The target is the bacterial hydrogenase maturation factor HypA: MHEVSLMENTLNIALDCASAQNASKIHRLKMRVGDLSGVVPDALEFAFDVVTRGTIAEGAKFEIERVPVVCHCSTCDRNFEPIDLFYECPHCHQLTYQIQSGQEIELTSLEVS

The starting antibody Fv, numbered sequentially along each chain: VH: QVQLVQSGAEVKKPGSSVKVSCKASGYTFTDYYISWVRQAPGQGLEYLGIIDTYADAANYNEKFKGRVTITADKSTSTAYMELSSLRSEDTAVYYCARGGDEEYGSPYDLGVWGQGTMVTVSS VL: DVVMTQSPLSLPVTLGQPASISCRSSQSLLRSGGYTSLYWFQQRPGQSPRRLIYKASNRASGVPDRFSGSGSGTDFTLKISRVEAEDVGVYYCMQSLRSSATFGQGTKLEIK

All structures and outcomes here are computed predictions, not laboratory measurements.

Is heavy Asn59Glu/light Ser99Thr bad news for binding? Yes, predicted binding suffers, so the starting design remains the reference, the design to beat. Heavy Glu59 turns a hydrogen bond with target Arg53 into a salt bridge, while light Thr99 rests against target Asp49 without the backbone hydrogen bond that serine makes. That loss may outweigh the new charge pair, though either replacement could be responsible.

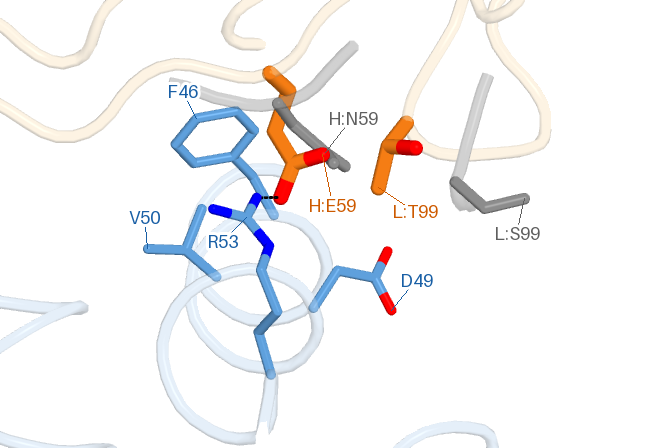
Heavy Asn59Glu/light Ser99Thr, with old side chains gray, new ones orange, and target Phe46, Asp49, Val50 and Arg53 blue. These views use one predicted model apiece and draw its polar contacts as dashes; the text counts only contacts that most of the models share.

Is the light Ser96Thr/Arg98Gln version a better binder than the reference? No, they are predicted to be on par, and the reference stays. Light position 96 makes no lasting contact either way. Gln98 gives up arginine's salt bridge to target Asp49, and light Tyr35 loses its hydrogen bond to target Glu45. A new hydrogen bond from light Ser99 to Asp49 may partly compensate.

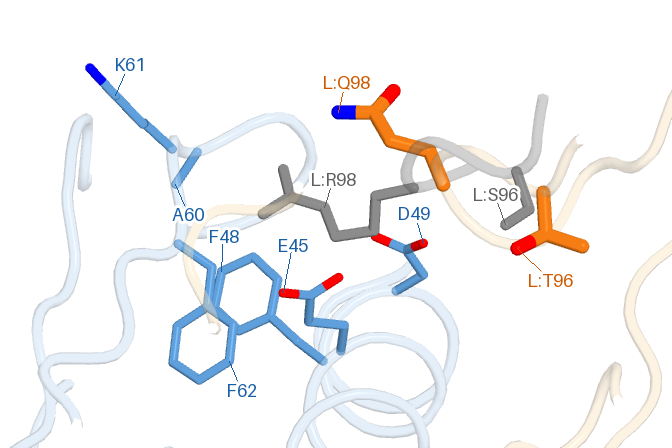
Light Ser96Thr/Arg98Gln with target Glu45, Phe48 and Asp49.

Would heavy Tyr32Trp/light Tyr35Trp be a stronger or a weaker candidate? Neither; it seems equivalent in the model and is not kept. Heavy position 32 has no steady hold on HypA with either ring. Light Trp35 still hydrogen-bonds to target Asp42 and now lies against Pro41 and Arg66, but the bond to Glu45 goes, as does light Lys55's salt bridge to Asp42. Added packing plausibly offsets the lost polar contacts.

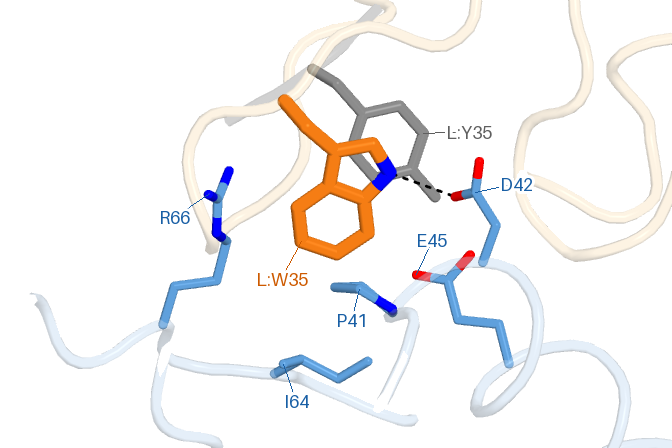
Light Tyr35Trp with target Pro41, Asp42, Glu45 and Arg66.

Might heavy Tyr54Trp/Pro107His bind more poorly? Yes, poorer binding is expected, and the reference stands. Heavy Tyr54 has no steady contact to lose, whereas Pro107 nestles against target Asp42, Ala43 and Phe46. A larger, polar histidine may fit that helical surface badly, but the variant cannot be placed reliably, so its contacts are unknown.

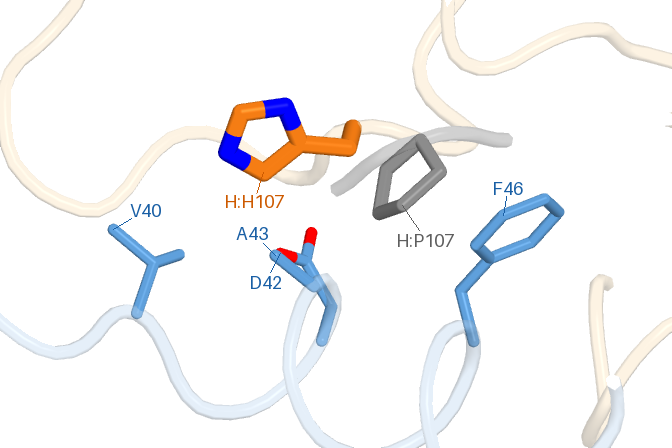
Heavy Pro107His with target Val40, Asp42, Ala43 and Phe46.

How would heavy Tyr104Asp/light Tyr35His change the interaction? It is predicted to strengthen it, and this variant becomes the reference. Light His35 keeps tyrosine's packing and hydrogen bond with target Asp42, though not the bond to Glu45. Heavy Tyr104 only grazes target Val40, and the aspartate replacing it sits near Asp42, where like charges should repel. The contacts do not explain this gain.

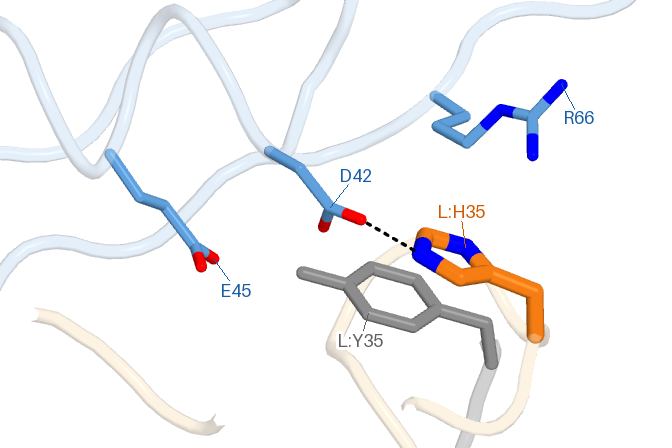
Light Tyr35His with target Asp42, Glu45 and Arg66.

How does heavy Tyr33Phe/Ile50Arg stack up against the reference? Far behind it in predicted binding, so it is dropped. Both original residues lean on target Phe46. Phenylalanine removes only a hydroxyl, while arginine brings a long, charged side chain to a hydrophobic contact. Arginine seems the likelier culprit, but this round neither separates the two nor yields a dependable structure.

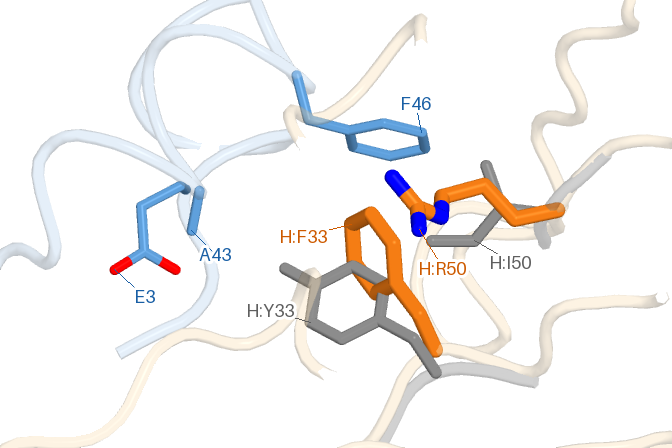
Heavy Tyr33Phe/Ile50Arg, laid onto the earlier design's pose, with target Glu3, Ala43 and Phe46.

Does heavy Ala57His/Pro107Ala spell trouble for binding? Yes, predicted binding suffers badly, and neither replacement is kept. In the reference, the small heavy Ala57 fits against target Val50, where histidine may be crowded. Alanine at heavy 107 removes the ring that meets target Asp42, Ala43 and Phe46, and may also loosen the loop. With no trustworthy pose, both explanations remain inferences.

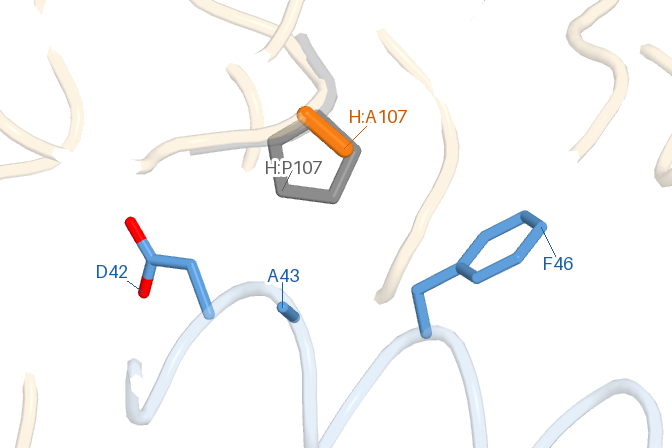
Heavy Pro107Ala, laid onto the earlier design's pose, with target Asp42, Ala43 and Phe46.

Is the light Arg31Lys/Gly33Tyr version a better binder than the reference? Yes, it is predicted to be, and it becomes the new reference. Light Lys31 preserves the salt bridges to target Asp42 and Glu45 and adds packing against Glu45. Where light Gly33 merely brushes target Arg66, tyrosine spreads across Pro41, Asp42, Ile64 and Arg66 and hydrogen-bonds to Asp42 and Glu45. Light His35 also gains a hydrogen bond to Arg66, while heavy Ala57 loses its packing with target Val50. A ring that fills vacant space and offers a hydroxyl to nearby acids is an appealing explanation, although the gain belongs to the pair.

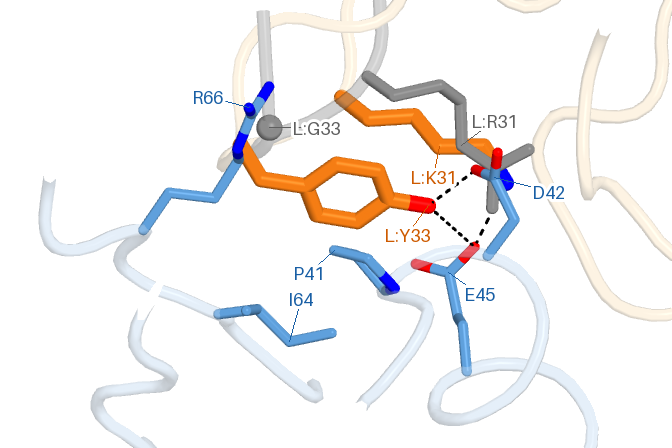
Light Arg31Lys/Gly33Tyr with target Pro41, Asp42, Glu45, Ile64 and Arg66.

Would heavy Tyr33His/Asp52Gly/Ala57Ser with light Tyr33Ser be a stronger or a weaker candidate? Much weaker, the prediction suggests, so the reference holds. Heavy Tyr33 and Asp52 both lie against target Met1 and Phe46, while heavy Ala57 makes only glancing contact. Shrinking the first two and removing the light Tyr33 ring probably strips packing from both chains, though no reliable complex emerges to confirm it.

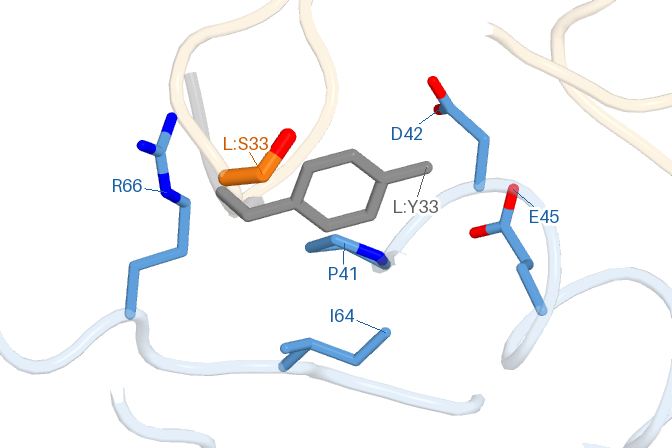
Light Tyr33Ser, laid onto the earlier design's pose, with target Pro41, Asp42, Ile64 and Arg66.

Might heavy Thr30Ser/Tyr32Phe/Pro107Ala with light Tyr33Leu bind more poorly? Yes, far poorer binding is expected, and it is set aside. Heavy Thr30 and Tyr32 only skim target Met1, so suspicion falls on losing the proline and the light-chain tyrosine. Leucine is hydrophobic but cannot reproduce tyrosine's hydrogen bonds to target Asp42 and Glu45. The variant's own placement is uncertain.

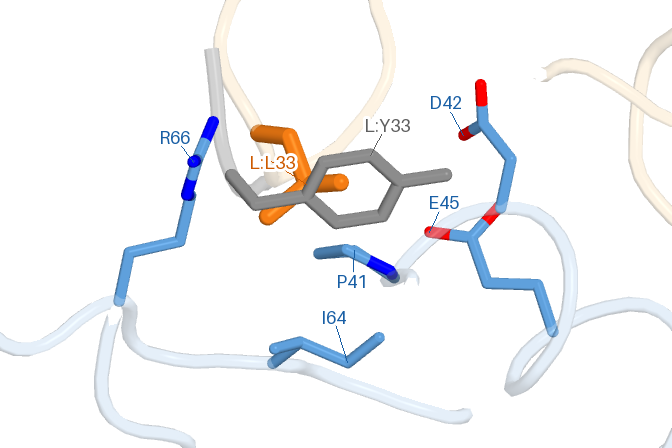
Light Tyr33Leu with target Pro41, Asp42, Glu45, Ile64 and Arg66.

How would heavy Ala58Asn/Pro107Phe with light Tyr33Phe/Ser99Arg change the interaction? It would greatly weaken it, by prediction, leaving the reference in place. Heavy Ala58 and light Ser99 bond to target Arg53 and Asp49, respectively, through backbone atoms, which other residues could also supply. Extra bulk at heavy 107 or the missing hydroxyl at light 33 may matter more, but there is no dependable pose to check.

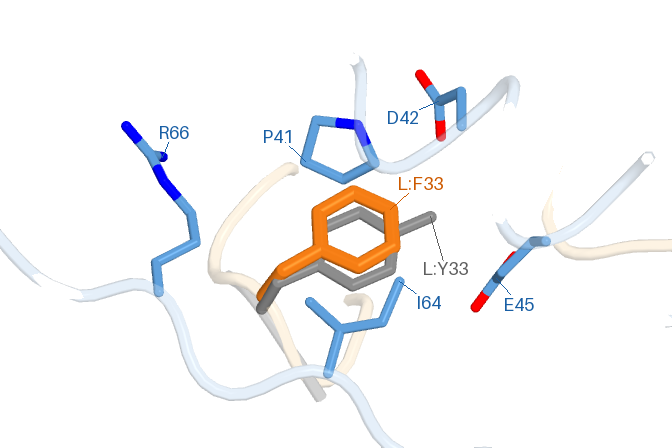
Light Tyr33Phe with target Pro41, Asp42, Glu45, Ile64 and Arg66.

How does heavy Tyr54Glu/Ser106Asn with light His35Tyr/Ser99Arg compare with the reference? It comes out ahead in predicted binding, and all four replacements carry forward. Light Arg99 exchanges a backbone hydrogen bond for packing and a salt bridge with target Asp49. Heavy Glu54 hydrogen-bonds to the backbone of target Met1, a residue that tyrosine simply leans on, and heavy Asp52 gains a similar bond. Heavy Asn106 stays against target Asp42, and heavy Ala57 regains target Val50.

Light Tyr35 trades histidine's hydrogen bonds for packing with target Pro41 and Arg66, while target Glu45 loses its bond to light Tyr33 and its packing with light Lys31. Better polar pairing at Asp49 and Met1 may outweigh these losses, though no replacement is tested alone.

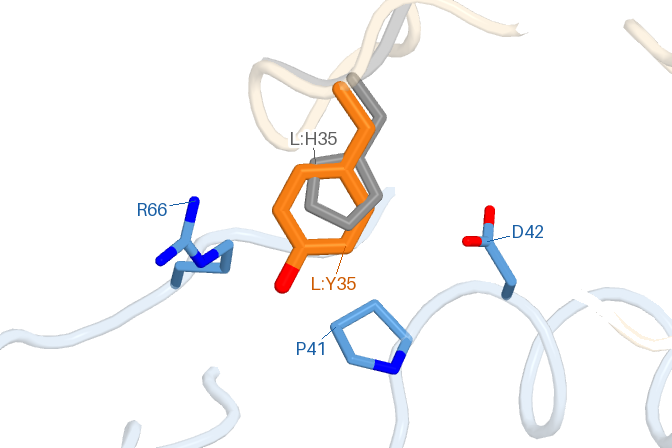
Light His35Tyr with target Pro41, Asp42 and Arg66.

Is heavy Tyr33Met/Glu54Arg bad news for binding? Yes, predicted binding falls sharply, and the reference stays. Heavy Met33 still touches target Phe46 but no longer Met1. Heavy Arg54 rests against target His2 instead of bonding to Met1. Heavy Asp52 also lets go of Met1, and heavy Pro107 of Phe46. Light Tyr33 gains contact with target Glu45, apparently too little to offset the disruption around HypA's amino terminus.

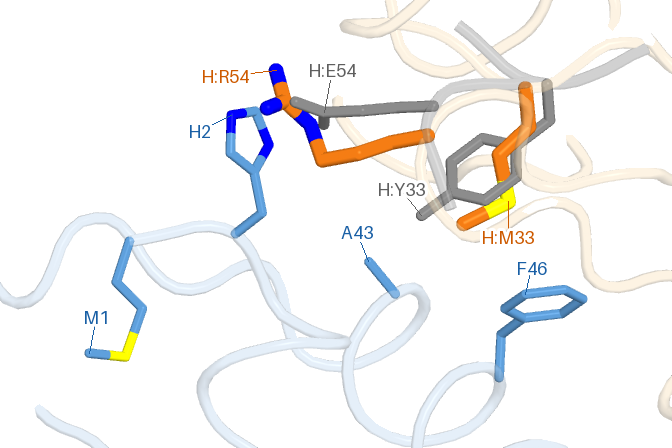
Heavy Tyr33Met/Glu54Arg with target Met1, His2, Ala43 and Phe46.

Does heavy Pro107Phe/light Lys31Asn make a better binder than the reference? No, a far poorer one is predicted, and it is discarded. Neutral asparagine cannot keep lysine's salt bridge to target Glu45, and phenylalanine may overfill proline's place beside target Ala43 and Phe46. The model settles on no convincing arrangement, so either could contribute.

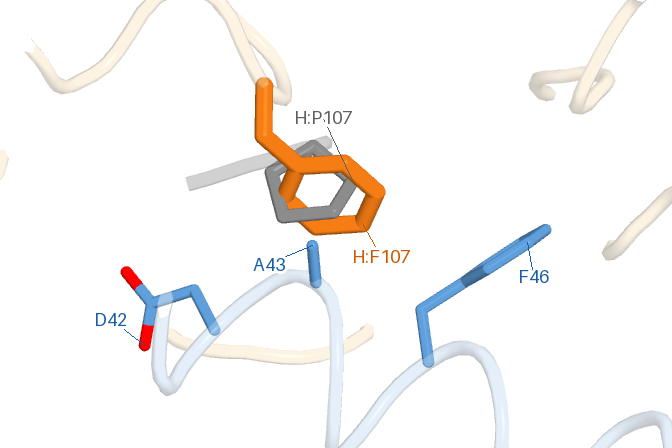
Heavy Pro107Phe with target Asp42, Ala43 and Phe46.

Would heavy Glu54Ala/Pro107Asn/Tyr108Trp with light Tyr35Trp be a stronger or a weaker candidate? Far weaker, it seems from the model, and the reference is unchanged. Alanine cannot make glutamate's bond to target Met1, and heavy Pro107 and Tyr108 both border target Phe46. Light Trp35 appears in an earlier round without a net penalty, which points tentatively to the heavy replacements. The new contacts cannot be assigned.

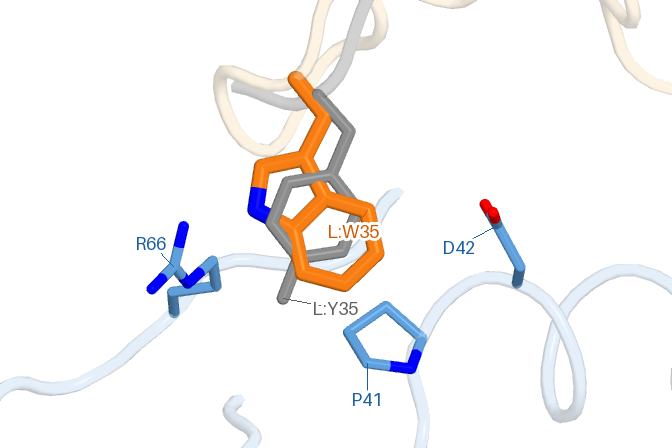
Light Tyr35Trp with target Pro41, Asp42 and Arg66.

Might heavy Tyr33Phe/Glu54Tyr with light Tyr33Asn/Arg99Ser bind more poorly? Yes, poorer binding is expected, so it is not adopted. Heavy Phe33 keeps target Phe46 but loses Met1, and heavy positions 52 and 54 stop hydrogen-bonding to Met1. Light Ser99 scarcely reaches target Asp49. Light Asn33 stays well engaged, touching target Pro41 and Ile64 and bonding to Asp42, Glu45 and Arg66, so the losses at Met1 and Asp49 seem the likelier cause.

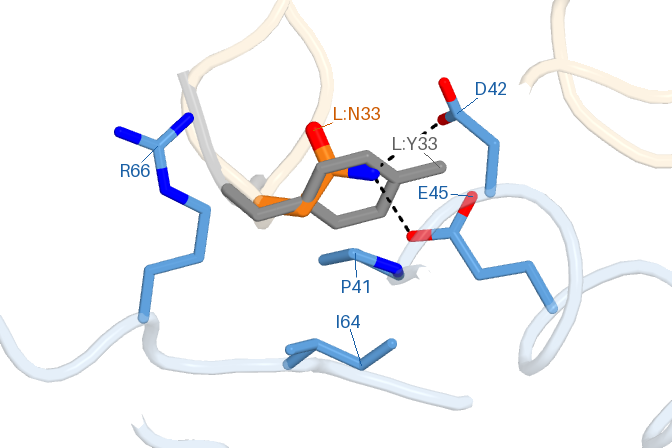
Light Tyr33Asn with target Pro41, Asp42, Glu45, Ile64 and Arg66.

The best design overall carries heavy Tyr54Glu/Tyr104Asp/Ser106Asn and light Arg31Lys/Gly33Tyr/Ser99Arg, with light position 35 back at tyrosine. It is predicted to bind far better than the start, and its interface is modelled with confidence.

Its sequence is: VH: QVQLVQSGAEVKKPGSSVKVSCKASGYTFTDYYISWVRQAPGQGLEYLGIIDTEADAANYNEKFKGRVTITADKSTSTAYMELSSLRSEDTAVYYCARGGDEEDGNPYDLGVWGQGTMVTVSS VL: DVVMTQSPLSLPVTLGQPASISCRSSQSLLKSYGYTSLYWFQQRPGQSPRRLIYKASNRASGVPDRFSGSGSGTDFTLKISRVEAEDVGVYYCMQSLRRSATFGQGTKLEIK

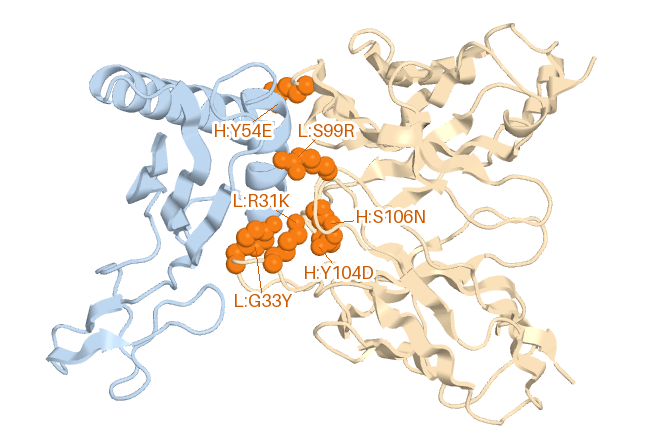
The whole final complex, with HypA pale blue, the binder pale orange and side chains that differ from the start as orange spheres.

The predictions favor a snug, largely hydrophobic surround for target Phe46, built from heavy Tyr33, Ile50, Pro107 and Tyr108. Nearby, they favor hydrogen-bond acceptors at heavy 52 and 54 for the backbone of target Met1, small residues at heavy 55 and 57 against target Val4 and Val50, and hydrogen bonds from heavy 58 and 59 to target Arg53.

On the light chain, they favor positive charges facing HypA's acidic helix: Lys31 for target Glu45, Lys55 for Asp42, and Arg98 and Arg99 for Asp49. Light position 33 appears to suit a side chain that both packs and hydrogen-bonds, as tyrosine does, while light 35 accommodates several aromatic rings.

The predictions argue against replacing heavy Pro107, since every variant lacking it fares worse, although each also carries other replacements. With the same caution, they discourage arginine at heavy 50, replacing Tyr33 on either chain, and giving up the contacts with target Met1.